A minibinder against GGA1, change by change

The binder covered a largely helical surface of its target, isoform 5 of ADP-ribosylation factor-binding protein GGA1. Tryptophan, leucine and isoleucine side chains gave this surface much nonpolar character, while a glutamate and an arginine supplied charges of opposite sign.

Target sequence: MEPAMEPETLEARINRATNPLNKELDWASINGFCEQLNEDFEGPPLATRLLAHKIQSPQEWEAIQALTVRRGEATIRPPPCDDTKGGQD

Starting sequence of the 92-residue minibinder: SPEVLREAKEIFRREAPKGLKVLELIRKAAKSGSKKDREELIAAIEDFLENDSISSRAFILLVAYAEEMFDDPAAMREVVDAMVKKRQEVQQ

Structure prediction before any mutation:
Amino acid sequence: MEPAMEPETLEARINRATNPLNKELDWASINGFCEQLNEDFEGPPLATRLLAHKIQSPQEWEAIQALTVRRGEATIRPPPCDDTKGGQD
Amino acid sequence: SPEVLREAKEIFRREAPKGLKVLELIRKAAKSGSKKDREELIAAIEDFLENDSISSRAFILLVAYAEEMFDDPAAMREVVDAMVKKRQEVQQ
């Protein structure tokens, strides 16, 4: 089943990639999120906030998926290594 | 992240010592980039998760460490997929 003719927001892509009902990591959705991330000036700040919240989810599966989405984001963006104490992970 | 590794070691040392070997194998496979080391790691992951009940926090830290250590996306995906699949199998 494929979504047809959907203008997906960055938030919708994150929600699909981190959906608790997913049976496995949805690498296609994660990659699609990463490819779209900088198409909107507001994308990176929004993504950072949404992912930080989901990583703290009491649902293990949602947290795992959110960690993986964040890792994909870091792969296609320079790491923010300019902050205090070596901005990590 | 030093915090991820430190906390993971703390939890595993106390509650699941085989996890310490898995952390070591992640570092080894990520550093070497060899398929042989990655296969050894995946076998150890599957054995560890099958035979040891670990908390959600411990599993989250294990995944986070693997994702941090592997620069090669294909290798990282292979390892993380194996972790997730085995975890889900054990919890079902």
């Amino acid at each position: 089943m494929e979504p047809a003719m959907e203008p997906e927001t960055l938030e919708a892509r994150i929600n699909r990639a981190t959906n608790p009902l997913n049976k496995e990591l949805d690498w296609a959705s994660i990659n699609g999120f990463c490819e779209q991330l900088n198409e909107d000036f507001e994308g990176p700040p929004l993504a950072t906030r949404l992912l930080a919240h989901k990583i703290q989810s009491p649902q293990e599966w949602e947290a795992i998926q959110a960690l993986t989405v964040r890792r994909g984001e870091a792969t296609i963006r320079p790491p923010p290594c300019d902050d205090t104490k070596g901005g990590q992970d | 992240s030093p915090e991820v590794l430190r906390e993971a070691k703390e939890i595993f040392r106390r509650e699941a010592p085989k996890g310490l070997k898995v952390l070591e194998l992640i570092r080894k496979a990520a550093k070497s980039g060899s398929k042989k080391d990655r296969e050894e790691l995946i076998a150890a992951i599957e054995d560890f998760l099958e035979n040891d009940s670990i908390s959600s926090r411990a599993f989250i830290l294990l995944v986070a460490y693997a994702e941090e250590m592997f620069d090669d996306p294909a290798a990282m995906r292979e390892v993380v997929d194996a972790m997730v699949k085995k975890r889900q199998e054990v919890q079902q």

In the starting design, the binder's fourth helix ran along target Glu60, Ile64, Thr68 and Arg71. Its fifth helix covered target Leu25, Trp27 and Trp61 and also reached Glu60. All structures here were computed, and every verdict on binding was a prediction from a modeled interface rather than a measurement. Each mutant was made from, and compared with, the best design up to that point, called the incumbent.

1. Against the starting design, E67L/P73E was predicted to win on binding. Binder Glu67, in the fourth helix, had hydrogen-bonded to target Thr68 and rested against Thr68 and Arg71. Leucine gave up that bond but kept both neighbors and a backbone hydrogen bond to Arg71, and it also reached the target's own Leu67. In the fifth helix, binder Pro73 had made no lasting contact, whereas Glu73 formed a salt bridge with target Arg71, against which binder Met76 now settled too. Either the nonpolar contact or the charge pairing could have helped, and the mutant did not separate them. Both changes were carried forward in the new incumbent.

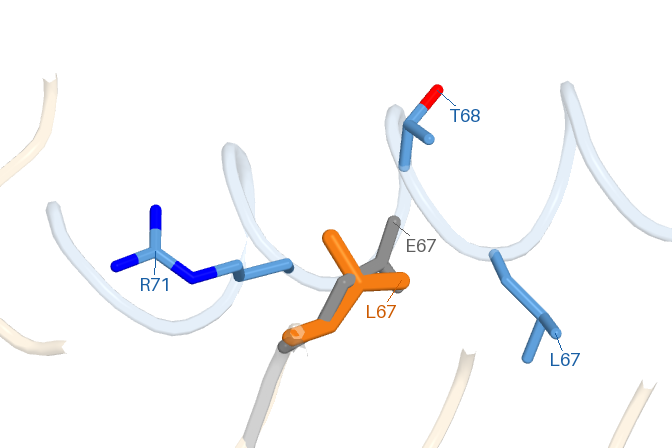
E67L beside target Leu67, Thr68 and Arg71, with the old side chain in gray, the new one in orange and the target's residues in blue. Here and below, any dashes link polar atoms that lie close in one sampled model; only those that persist from model to model count as bonds in the text.

2. With L67K, the binder was expected to bind the target far less readily. Lysine still lay against target Leu67 and Thr68, but the leucine's packing and backbone hydrogen bond with target Arg71 gave way to a close approach of positive charges. Repulsion was the likely cause, and a new hydrogen bond from binder Gln88 to the backbone of target Lys23 did not compensate. The leucine was retained.

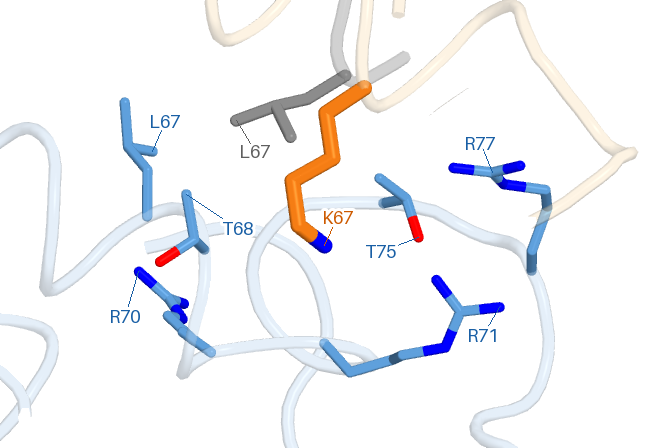
L67K among target Leu67, Thr68, Arg70, Arg71, Thr75 and Arg77.

3. Predicted binding with L67Y held about level. Tyrosine preserved the leucine's contacts, hydrogen-bonded to target Thr68 and extended to target Trp27, while binder Asp81 lost its packing against that tryptophan. The site apparently had room for a large, uncharged ring, although gains and losses may have canceled. The incumbent stood.

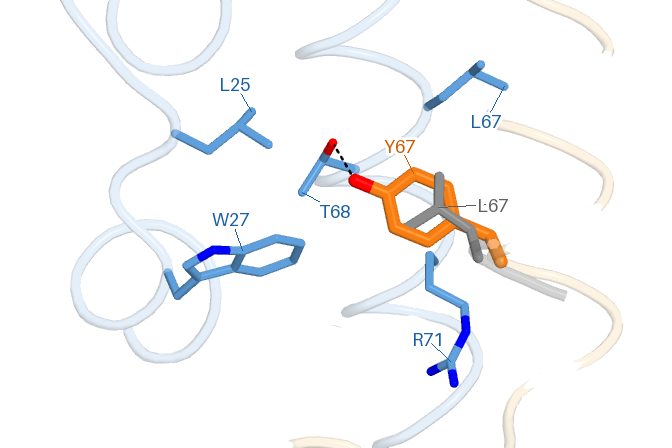
L67Y with target Leu25, Trp27, Leu67, Thr68 and Arg71.

4. When F70R/R87K was modeled, the complex was destabilized. Binder Phe70, in the loop between the fourth and fifth helices, had made a backbone hydrogen bond to target Arg71. The new arginine bonded to target Thr75 instead and brought its positive charge near Arg71. At binder position 87, lysine maintained the salt bridge that arginine had made with target Glu60. Repulsion at the loop was a plausible explanation, but neither change was tested alone, and neither was kept.

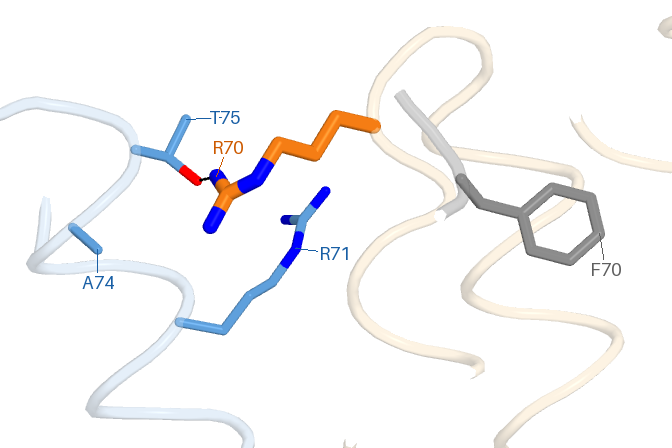
F70R near target Arg71, Ala74 and Thr75, with the old binder superimposed on the new pose.

5. L67N on the binder sent predicted binding far below the incumbent's. Asparagine still touched target Arg71 but lost the backbone hydrogen bond to it, along with the contacts to target Leu67 and Thr68. The salt bridge from binder Glu73 also disappeared. A short, polar side chain seemed unable to cover the patch that leucine and tyrosine had covered, and the mutant was discarded.

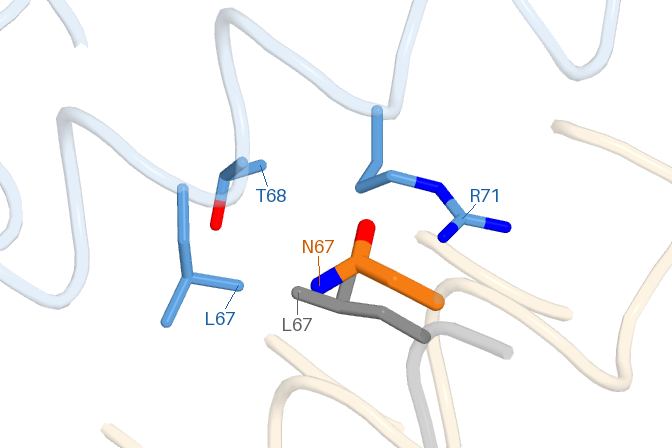
L67N beside target Leu67, Thr68 and Arg71.

6. Against the incumbent, V84M was predicted to lose heavily on binding. Binder Val84, in the fifth helix, sat against target Leu25 and Trp61. Methionine touched both and reached target Ile64 as well, so lost contacts did not explain the result. Perhaps the longer chain fitted poorly in a space suited to a compact residue. Valine stayed.

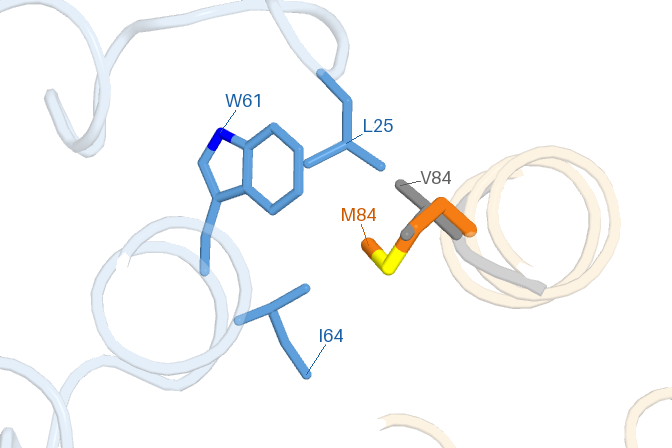
V84M with target Leu25, Trp61 and Ile64.

7. Carrying E73D, the binder was expected to bind the target much as before. Aspartate, shorter by a methylene group, formed a salt bridge with target Arg71 just as glutamate had. This suggested that the exact reach of the acid mattered little, perhaps because the flexible arginine could adjust. The incumbent kept Glu73.

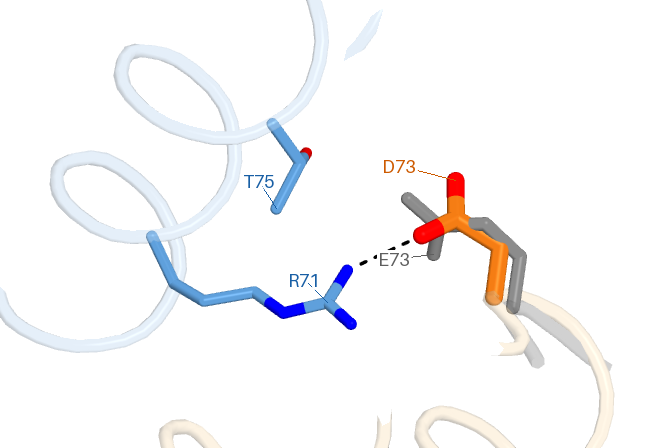
E73D near target Arg71 and Thr75.

8. Computed binding with S56Y remained about the same. Binder Ser56, in the fourth helix, had touched and hydrogen-bonded to target Glu60. Tyrosine still leaned on Glu60 but bonded to the backbone of target Ser57, and binder Ile60 gained contact with target Leu67. The exchange of hydrogen-bond partners appeared to be an even trade, and it was not adopted.

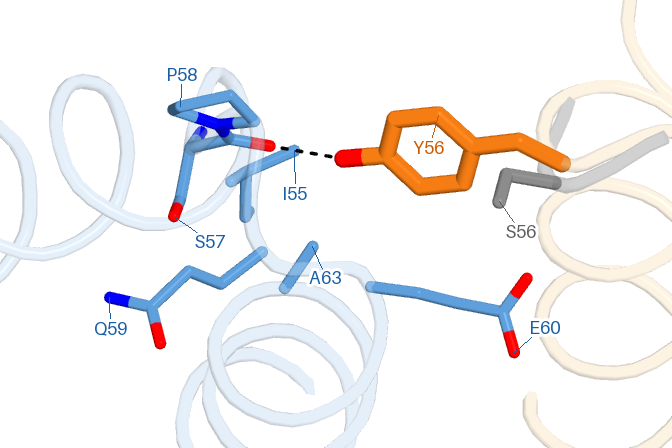
S56Y alongside target Ile55, Ser57, Pro58, Gln59, Glu60 and Ala63.

9. Modeling F59L/D81K gave a less stable complex. Leucine at binder position 59 met target Glu60 and Ile64, as phenylalanine had. In the fifth helix, binder Asp81 had lain against target Trp27 and hydrogen-bonded to it, whereas lysine found no steady partner. Binder Ile60 also parted from target Ile64, and binder Val84 from target Leu25. A carboxylate can accept a hydrogen bond from the tryptophan ring NH and a lysine side chain cannot, although the smaller residue at 59 may have shared the blame. Both changes were dropped.

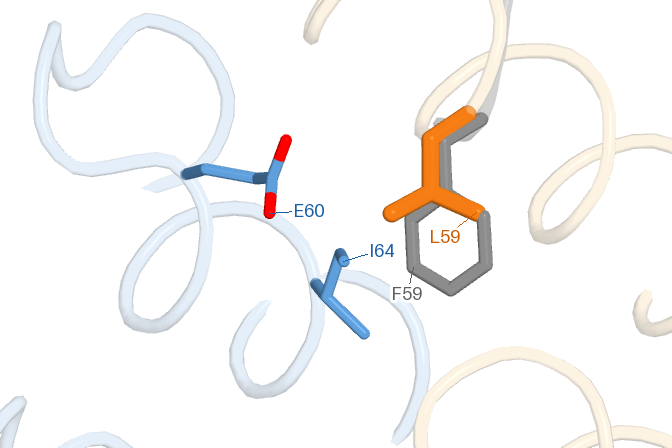
F59L against target Glu60 and Ile64.

10. I60L on the binder left predicted binding essentially flat. Binder Ile60, in the fourth helix, contacted target Ala63 and Ile64, and leucine added target Leu67 to these. This nonpolar patch seemed to accept either isomer, with no evident reward for the extra contact. Isoleucine remained.

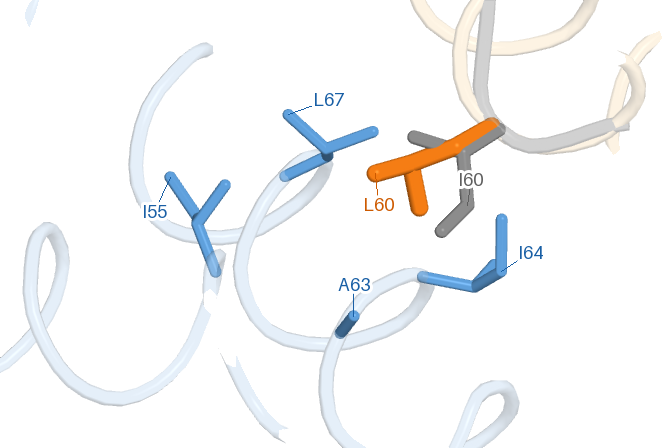
I60L with target Ile55, Ala63, Ile64 and Leu67.

11. Against the incumbent, K9E was predicted to tie on binding. Binder position 9 lay in the first helix, where neither lysine nor glutamate engaged the target. The charge reversal was presumably too remote to matter, and it was not carried forward.

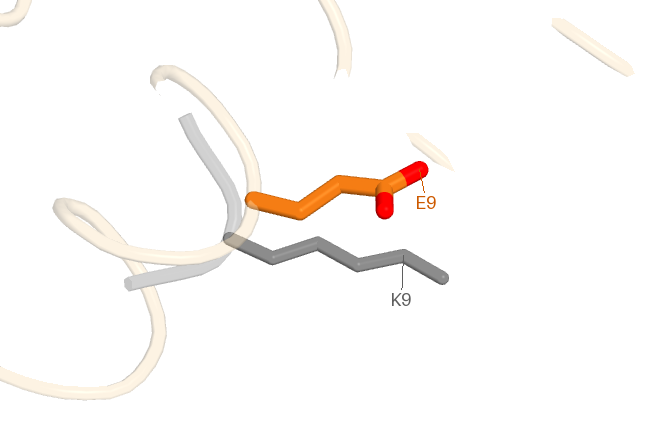
K9E on the binder, with no target residue near enough to be drawn.

12. With R77F, the binder was expected to bind the target less readily. Binder Arg77, in the fifth helix, had rested on target Trp27 while hydrogen-bonding to target Asn31. Phenylalanine kept the tryptophan contact but had no polar group to offer the asparagine. In addition, binder Asp81 lost both its hydrogen bond and its packing with Trp27, and binder Glu73 lost its salt bridge. The arginine may therefore have helped to seat its neighbors along the helix, and it was retained.

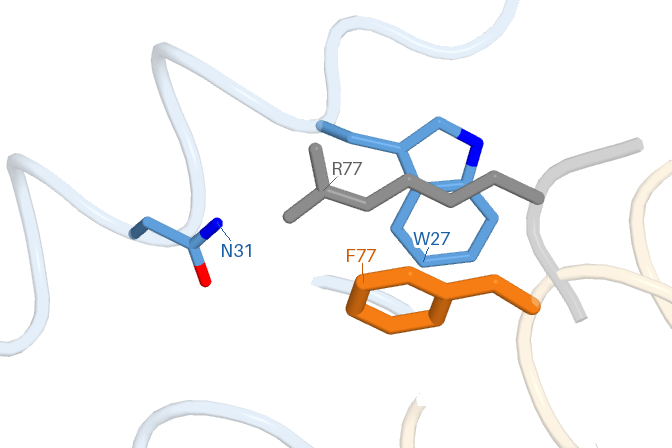
R77F beside target Trp27 and Asn31.

13. Predicted binding with V80T improved. Binder Val80, in the fifth helix, had only grazed target Leu25 and Thr68, whereas threonine settled against target Leu25 and Trp27. Threonine has nearly the shape of valine, with a hydroxyl in place of a methyl group. No hydrogen bond from it to the target appeared, so the gain more likely reflected closer seating on these side chains. This mutant became the incumbent, carrying V80T along with E67L/P73E.

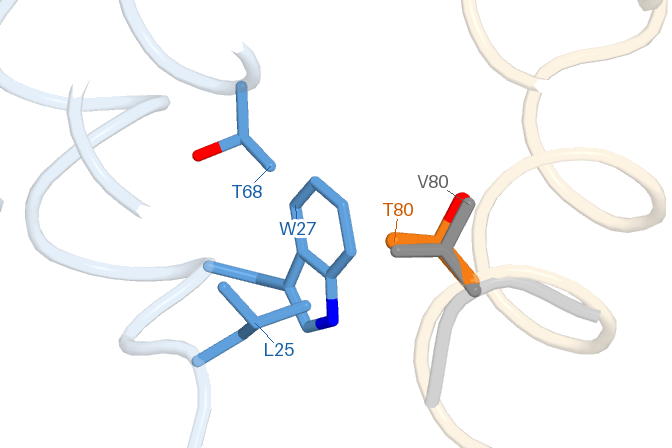
V80T with target Leu25, Trp27 and Thr68.

14. When D81L/Q91R was modeled, the complex was greatly destabilized. Binder Gln91 had scarcely reached target Glu60, and arginine there formed a salt bridge with it. Leucine at binder position 81, however, lost the aspartate's hold on target Trp27. Binder Ile60, Arg77 and Thr80 also lost their respective links to target Ile64, Asn31 and Leu25, although binder Val63 gained contact with target Leu67. As in mutant 9, removing Asp81 coincided with wider loosening, which implicated that residue without isolating its role. The incumbent stood.

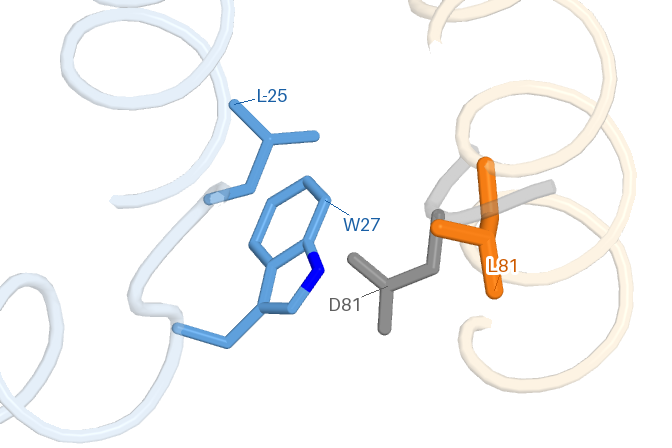
D81L near target Leu25 and Trp27.

15. L67I on the binder brought predicted binding down from the incumbent's level. Isoleucine reproduced the leucine's contacts with target Leu67, Thr68 and Arg71. Elsewhere, binder Ile60 newly touched target Glu60, and binder Asp71 gained a backbone hydrogen bond to target Arg71. The contacts thus did not account for the loss. Branching next to the backbone, which leucine and tyrosine both lack, may have suited this helical site less well. Leucine was kept.

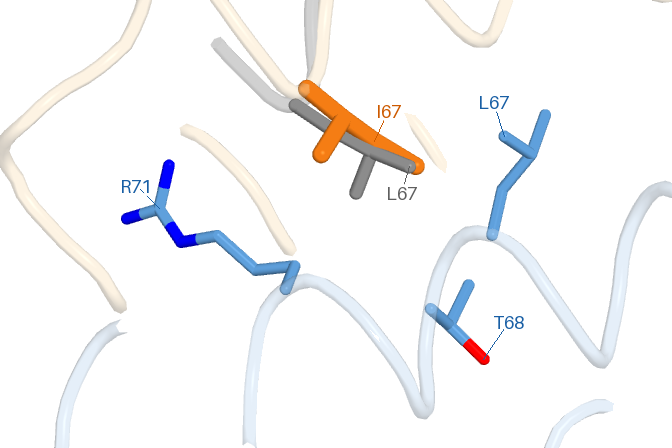
L67I beside target Leu67, Thr68 and Arg71.

16. Against the incumbent, V84L was predicted to lose by a wide margin. Like methionine, leucine kept the valine's contacts with target Leu25 and Trp61 and added Ile64. This time binder Thr80 came away from target Leu25 and Trp27, and binder Asp81 lost its packing against Trp27. Taken together, the two replacements suggested that extra bulk at position 84 kept the fifth helix from seating properly. The change was rejected.

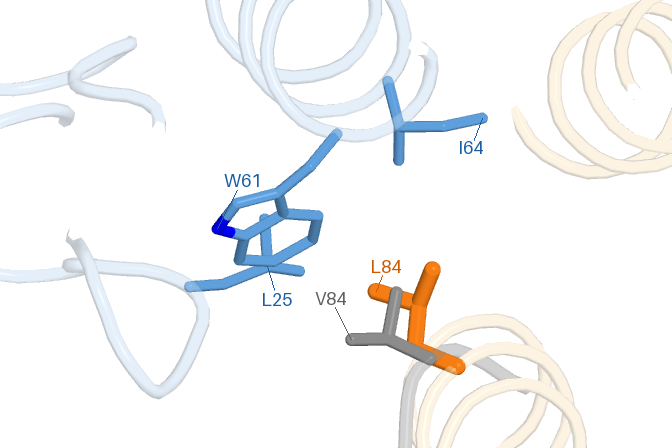
V84L with target Leu25, Trp61 and Ile64.

The best design overall was mutant 13, which carried E67L/P73E/V80T. It was predicted to bind far better than the starting design, and its interface was modeled with confidence.

Final sequence: SPEVLREAKEIFRREAPKGLKVLELIRKAAKSGSKKDREELIAAIEDFLENDSISSRAFILLVAYALEMFDDEAAMREVTDAMVKKRQEVQQ

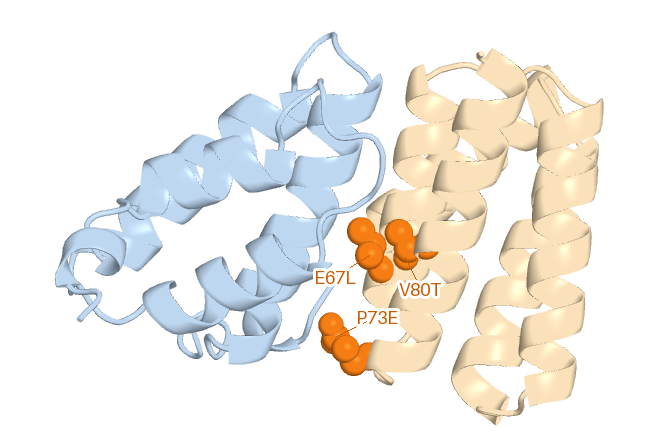
The whole final complex, with the target in pale blue, the binder in pale orange and the side chains changed by E67L/P73E/V80T as orange spheres.

Along the binder's fourth helix, the predictions favored a mostly nonpolar face. Phe59, Val63 and isoleucine or leucine at 60 covered target Ile64. Binder position 67 called for a sizable, uncharged side chain against target Leu67, Thr68 and Arg71, with leucine and tyrosine serving about equally. The target's charges were met by their opposites: either acid at binder position 73 paired with target Arg71, and binder Arg87 paired with target Glu60, beside which binder position 56 tolerated serine or tyrosine.

Along the fifth helix, the predictions favored a close fit over target Leu25, Trp27 and Trp61, with compact threonine at 80 and valine at 84. They also favored keeping binder Arg77 and, on less direct evidence, Asp81 as hydrogen-bond partners for target Asn31 and Trp27, respectively. They argued against positive charge near target Arg71, asparagine or isoleucine at binder position 67, phenylalanine at 77 and larger side chains at 84, even when these touched more of the target.